The binder covers a mostly β-strand surface of a GIN domain-containing autotransporter adhesin head protein from Mucilaginibacter. One binder strand runs along a target strand, while a helix lies across the neighboring side chains. All structures and binding effects described here are computed, not measured.

Target sequence: MKNIITFIMLLCAINAYAQTATKNHGTRLGAKPYIQKQQLIYLNNEGKLLILFSWIEFEIKDIDPESVDMDKTSFILQLDNKDILEFKANTVYSVAVSTNVGDILNIASDITKEQLKLLTDHRVESIRVDVNGMVKFNSVAITEENQNDVAKNAAIVLNEY

Starting binder, a 63-residue minibinder and the first running best: MKKRKRVYAKKRSKSSSSIKAVQAVTVKQLREYGFSVDEIAKNLGISKEEVEEYLKIYEESSQ

Q: Is S13N bad news for binding?

A: No, the prediction is neutral, and Ser13 stays. This strand residue hydrogen-bonds to target Thr91 and the Asn90 backbone, whereas asparagine finds no steady partner. The binder shifts, losing backbone bonds to target Val92 and Ser94 but gaining one to Ala96, which may compensate.

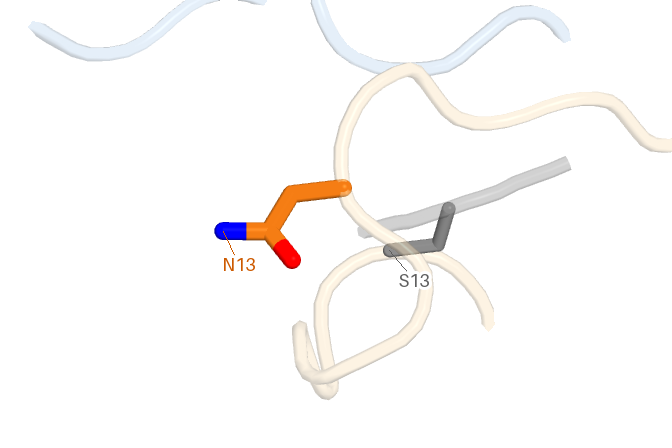
S13N with the old binder overlaid on the new pose, old side chain gray and new orange, with no target residue (otherwise blue) near enough to draw. In every panel, a dashed line is a polar contact in that particular model; some don't hold up in repeat predictions, and the text doesn't count them.

Q: Could you tell me whether Y33M makes a weaker binder?

A: It is predicted to be stronger, in fact, and becomes the running best. Tyr33, on the first helix, rests against target Ile56 and Val101. Methionine keeps both and also reaches Ile104, so a flexible, nonpolar chain probably fits this hydrophobic patch better than a rigid ring.

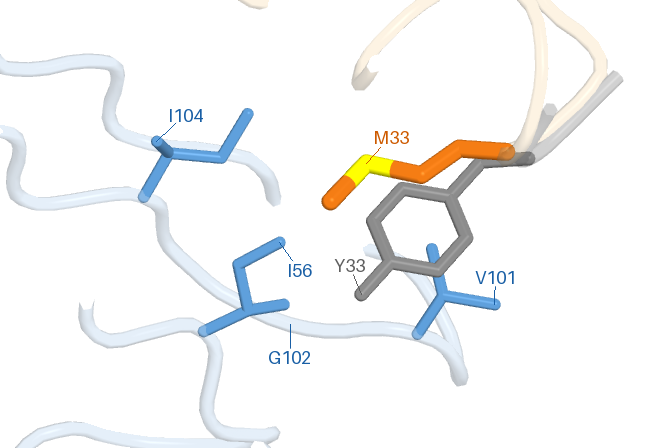
Y33M beside target Ile56, Val101, Gly102 and Ile104.

Q: Would I19R be a stronger or a weaker candidate?

A: Weaker, by prediction, so it is dropped. Ile19, early in the first helix, lies against target Tyr93. Arginine leaves that ring and only grazes Thr91, and binder Lys14 loses its salt bridge to target Asp71. Giving up the nonpolar contact is a likely cost.

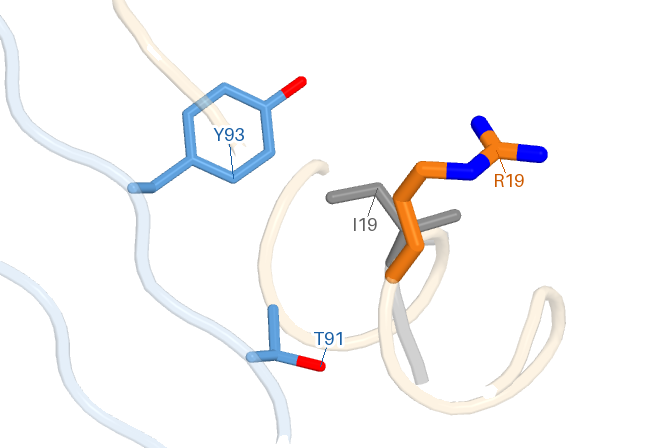
I19R beside target Thr91 and Tyr93.

Q: Do I19Q and L44V together spell trouble?

A: Yes, predicted binding suffers, and neither is kept. Glutamine at 19 also leaves target Tyr93, while valine, in the second helix, still touches the ring as Leu44 does. That points toward position 19, though the edits are not tested apart.

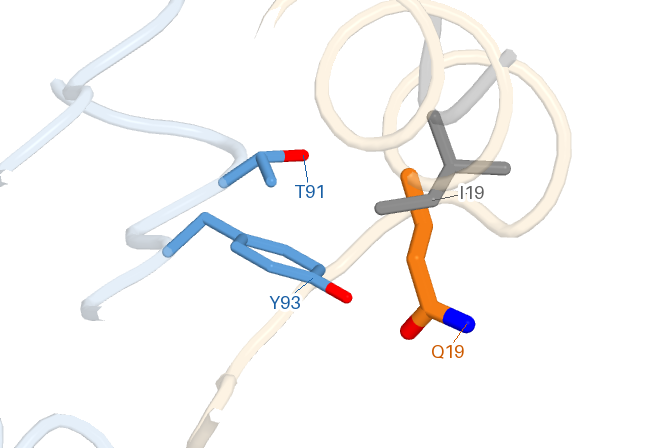
I19Q beside target Thr91 and Tyr93.

Q: Might R4Y weaken the binder?

A: The modelled binding is about equivalent, and Arg4 stays. Although it forms a salt bridge with target Asp103 in the starting design, in the running best this loop residue merely brushes target Val97, Ser98 and Thr99. Tyrosine is just as loosely engaged, so little seems to be at stake.

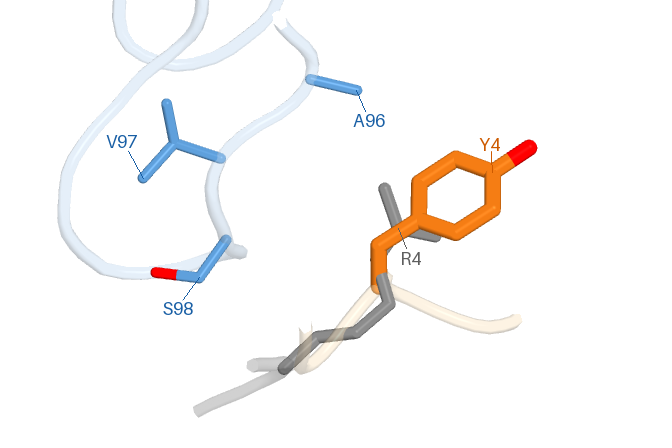
R4Y beside target Ala96, Val97 and Ser98.

Q: Is the Q29G variant stronger or weaker?

A: Much weaker in the prediction, and it is set aside. From the first helix, Gln29 hydrogen-bonds to target Ser54 and Asn106 while nestling against Ile56 and Ile104. Glycine does none of this and may also loosen the helix. Binder Tyr8 loses its backbone bond to target Ala96 as well.

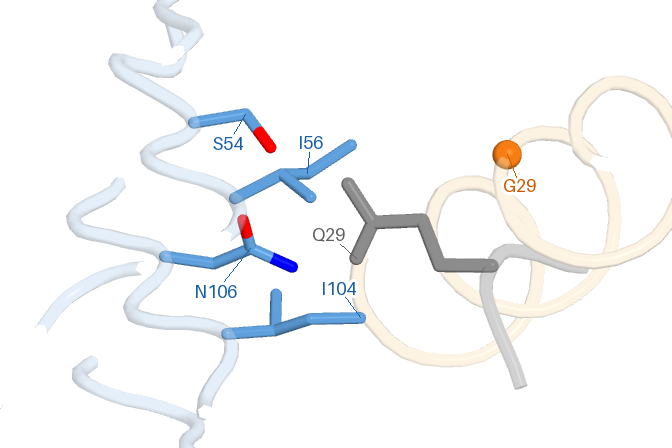
Q29G beside target Ser54, Ile56, Ile104 and Asn106.

Q: Are R12K and Y58M bad news as a pair?

A: No, the computed effect is about neutral, and the running best stands. On the strand, lysine preserves Arg12's hydrogen bond to the target Val68 backbone and its pairing with Val92, and adds contact with Met70. In the third helix, Met58 touches target Asn24, where tyrosine has no steady partner. The added contacts bring no evident net benefit.

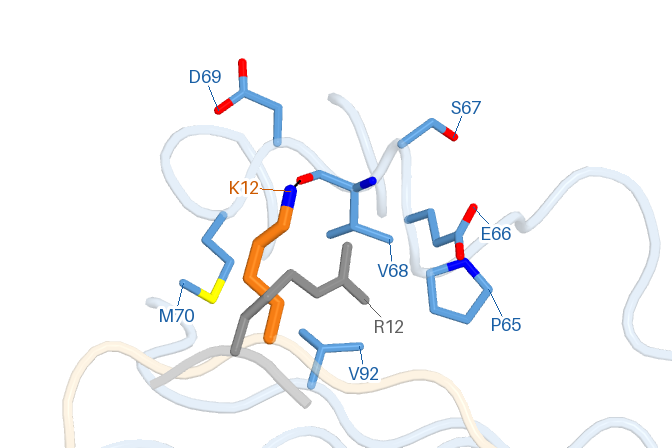
R12K beside target Pro65 through Met70, and Val92.

Q: Can you say whether R4H with Q29L gives a weaker binder?

A: Yes, a far weaker one is predicted, and both are discarded. His4 is as peripheral as arginine. Leu29 still meets target Ile56 but loses Ile104 and cannot hydrogen-bond to Ser54 or Asn106. Given the glycine result, position 29 is the likelier cause: this site seems to need a polar tip as well as bulk.

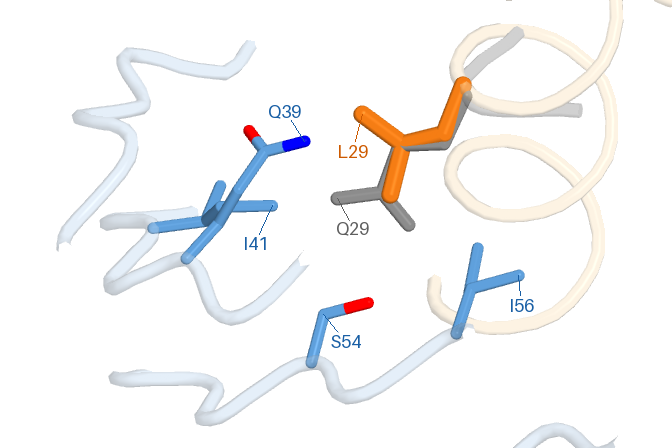
Q29L beside target Gln39, Ile41, Ser54 and Ile56, with the old binder overlaid on the new pose.

Q: Which way would R12L move binding?

A: Sharply down, the model suggests, so Arg12 remains. Leucine makes no steady contact, the binder shifts, and the strand's bonds to target Val68, Asn90, Val92 and Ser94 go. Since lysine is tolerated, a long, positive side chain that can donate a hydrogen bond probably helps hold the strand in place.

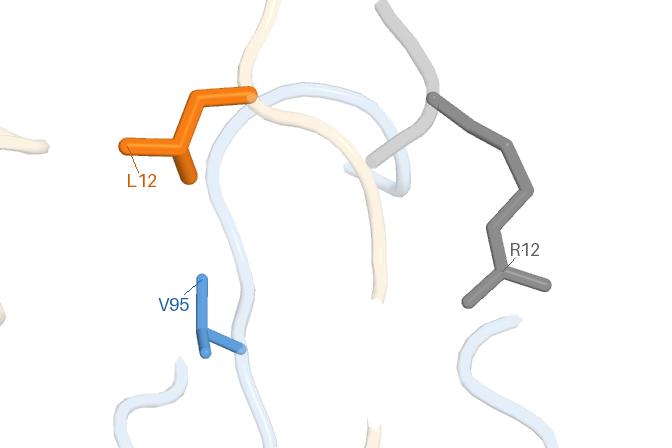
R12L near target Val95, with the old binder overlaid on the new pose.

Q: Is combining L30K and S62W bad for binding?

A: Yes, predicted binding falls, and neither carries forward. Lys30, on the first helix, touches target Ile104 as leucine does, but brings a charge to a hydrophobic patch, and binder Phe35 loses target Val97. Near the binder's end, Trp62 meets target Thr22, Lys23 and Asn24, where serine has no steady contact. The charge is a plausible cause, but is not isolated.

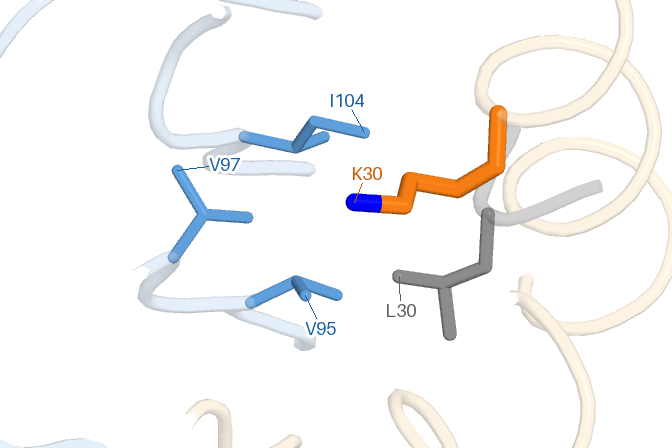
L30K beside target Val95, Val97 and Ile104.

Q: I wonder, would V22A plus L44Q weaken the binder?

A: Yes, greatly, according to the prediction, and both are dropped. Val22, in the first helix, contacts target Thr91 and Tyr93, while alanine reaches only Tyr93. Gln44 keeps leucine's contact with that ring and adds a hydrogen bond. Less nonpolar bulk around Tyr93 may outweigh the new bond.

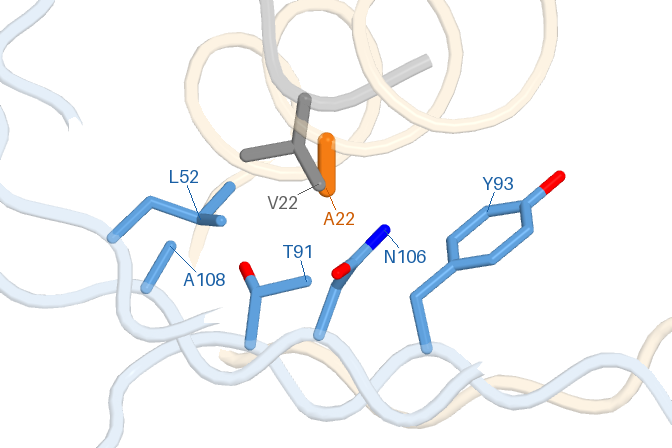
V22A beside target Leu52, Thr91, Tyr93, Asn106 and Ala108.

Q: Would A9I with Q23E be a stronger or a weaker candidate?

A: Stronger, as modelled, and this becomes the running best. On the strand, Ala9 only skims the target, whereas isoleucine settles against target Tyr93 and Val95. Glu23, on the first helix, retains glutamine's hydrogen bond and packing with Tyr93. Binder Lys5 also gains contacts with target Phe58, Thr99 and Val101. Better filling at 9 is an appealing explanation, but neither edit can take the credit alone.

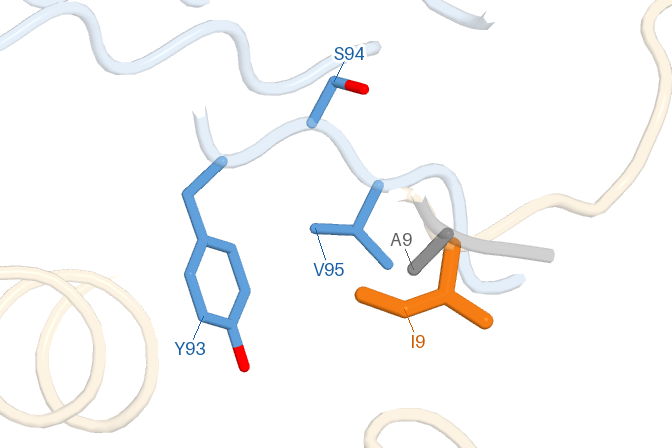
A9I beside target Tyr93, Ser94 and Val95.

Q: Does Y8E hurt binding?

A: Yes, predicted binding drops steeply, and Tyr8 stays. This strand residue spreads over target Pro65, Glu66 and Ser94 through Ala96, and hydrogen-bonds to Asp103. Glutamate keeps only the backbone pairing with Ala96, and the binder shifts. It lacks the broad ring and is probably repelled by Glu66 and Asp103.

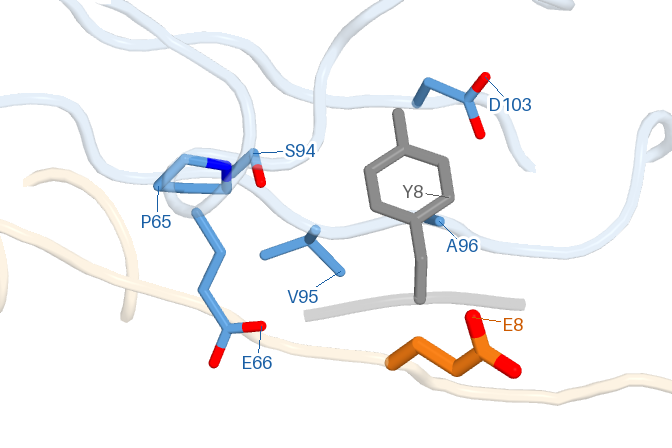
Y8E beside target Pro65, Glu66, Ser94, Val95, Ala96 and Asp103.

Q: Could you tell me if N43L makes the binder weaker?

A: Yes, it is computed to be weaker and is not kept. Asn43, in the second helix, touches target Val97, while leucine touches Val95 instead. That swap explains little, though binder Lys5 also loses target Thr99 and Val101, and Arg6 loses its salt bridge to target Asp64.

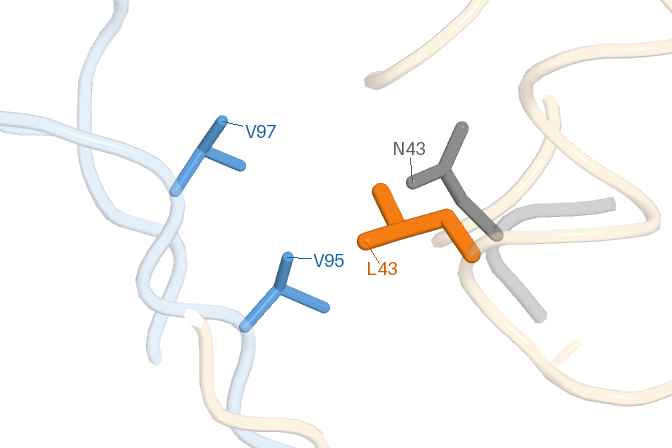
N43L beside target Val95 and Val97.

Q: Is a variant with V22Y and E53L stronger or weaker?

A: Far weaker by prediction, with no reliable placement on the target, so it is set aside. Val22 now sits among target Leu52, Thr91 and Tyr93, where tyrosine may be too large. Glu53, in the third helix, has no steady target contact, but replacing it could affect the fold. The cause remains uncertain.

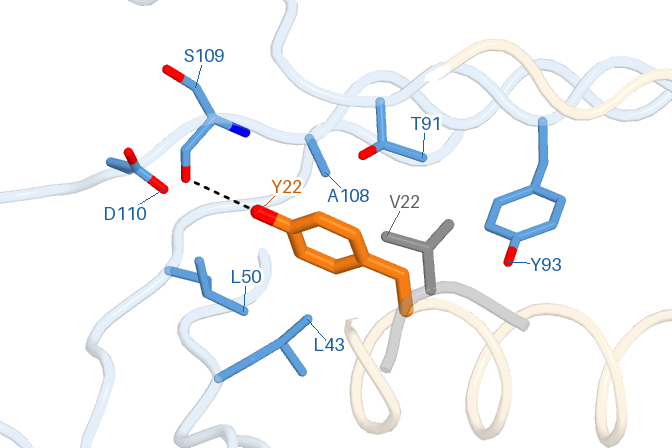
V22Y in an uncertain pose beside target Leu43, Leu50, Thr91, Tyr93, Ala108, Ser109 and Asp110.

Q: Is V22A on its own bad news?

A: Yes, expected binding declines, and Val22 stays. Alanine keeps target Tyr93 but loses Leu52 and Thr91, suggesting an underfilled space. The drop is milder than with L44Q alongside, although the running best has changed since then.

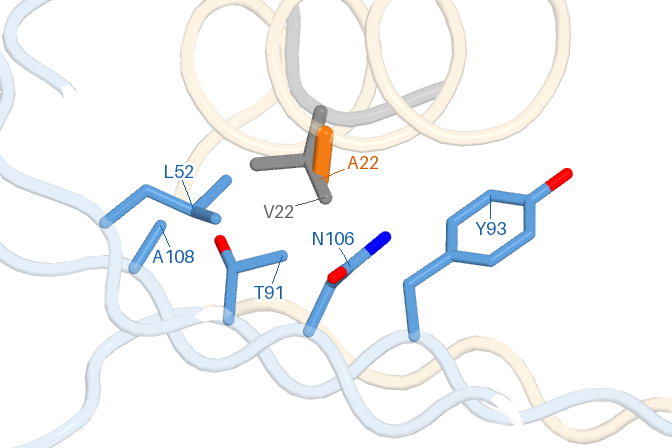
V22A beside target Leu52, Thr91, Tyr93, Asn106 and Ala108.

Q: Might I19Q together with F35V give a weaker binder?

A: Yes, a weaker one in the model, and neither is kept. This time Gln19 retains contact with target Tyr93. Phe35, in the loop after the first helix, covers target Val97 and Val101, which valine scarcely reaches, and the binder shifts. Both the smaller side chain at 35 and the more polar one at 19 could contribute.

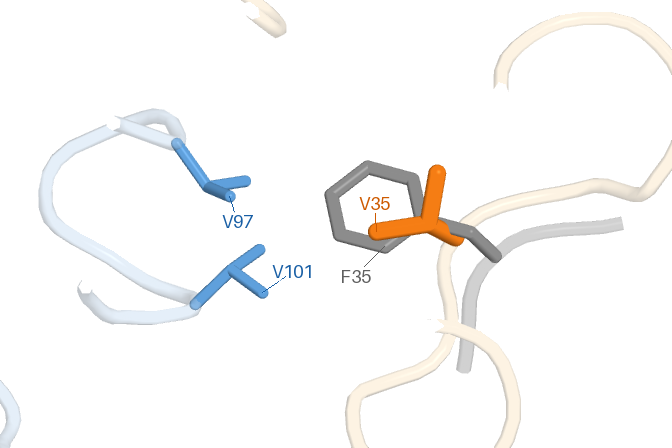
F35V beside target Val97 and Val101, with the old binder overlaid on the new pose.

Q: Would K5R with T26Y be stronger or weaker?

A: Much weaker, the prediction says, and the running best stands. From its loop, Lys5 bonds to the backbone of target Phe58 and Val101 and forms a salt bridge with Asp103, while arginine only brushes Asn100. On the first helix, Thr26 touches target Tyr93 and hydrogen-bonds to Asn106, but tyrosine meets Val95, Val97 and Ile104 instead. The binder shifts, and either larger side chain might be responsible.

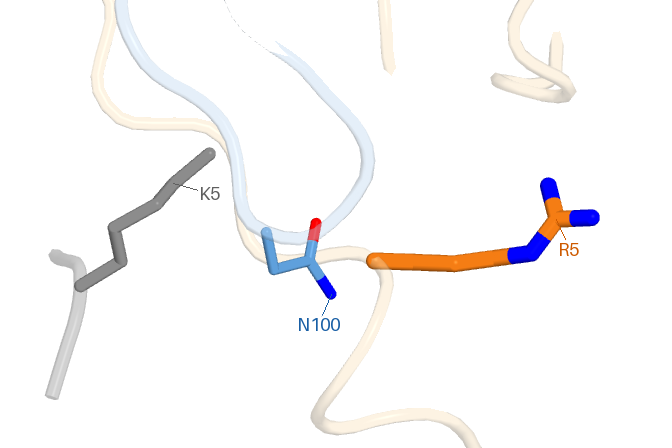
K5R near target Asn100, with the old binder overlaid on the new pose.

The best design carries Y33M, A9I and Q23E. It is predicted to bind far better than the start, with a confidently modelled interface.

Final sequence: MKKRKRVYIKKRSKSSSSIKAVEAVTVKQLREMGFSVDEIAKNLGISKEEVEEYLKIYEESSQ

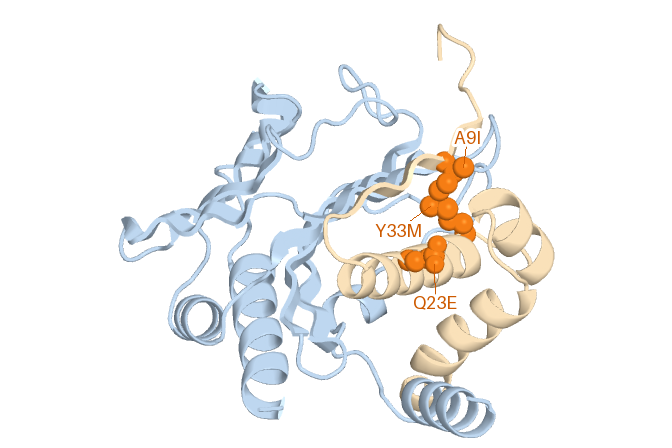
The final complex, target pale blue and binder pale orange, with side chains that differ from the start as orange spheres.

The predictions favor a binder strand paired along target Asn90 to Ala96, with a broad tyrosine at binder position 8 and arginine or lysine at 12. Around target Tyr93, they favor medium-sized nonpolar side chains: Ile19, Val22 and probably Ile9, which arrives together with Glu23. Binder Gln29 supplies a polar tip for target Ser54 and Asn106, while Met33, and probably Leu30 and Phe35, suit the hydrophobic patch of target Ile56, Val97, Val101 and Ile104.

They argue against glutamate at binder position 8, leucine at 12 or 43, arginine at 19, alanine at 22 and loss of the amide at 29. Evidence from paired edits also cautions against extra bulk at 5, 22 or 26 and a charge at 30.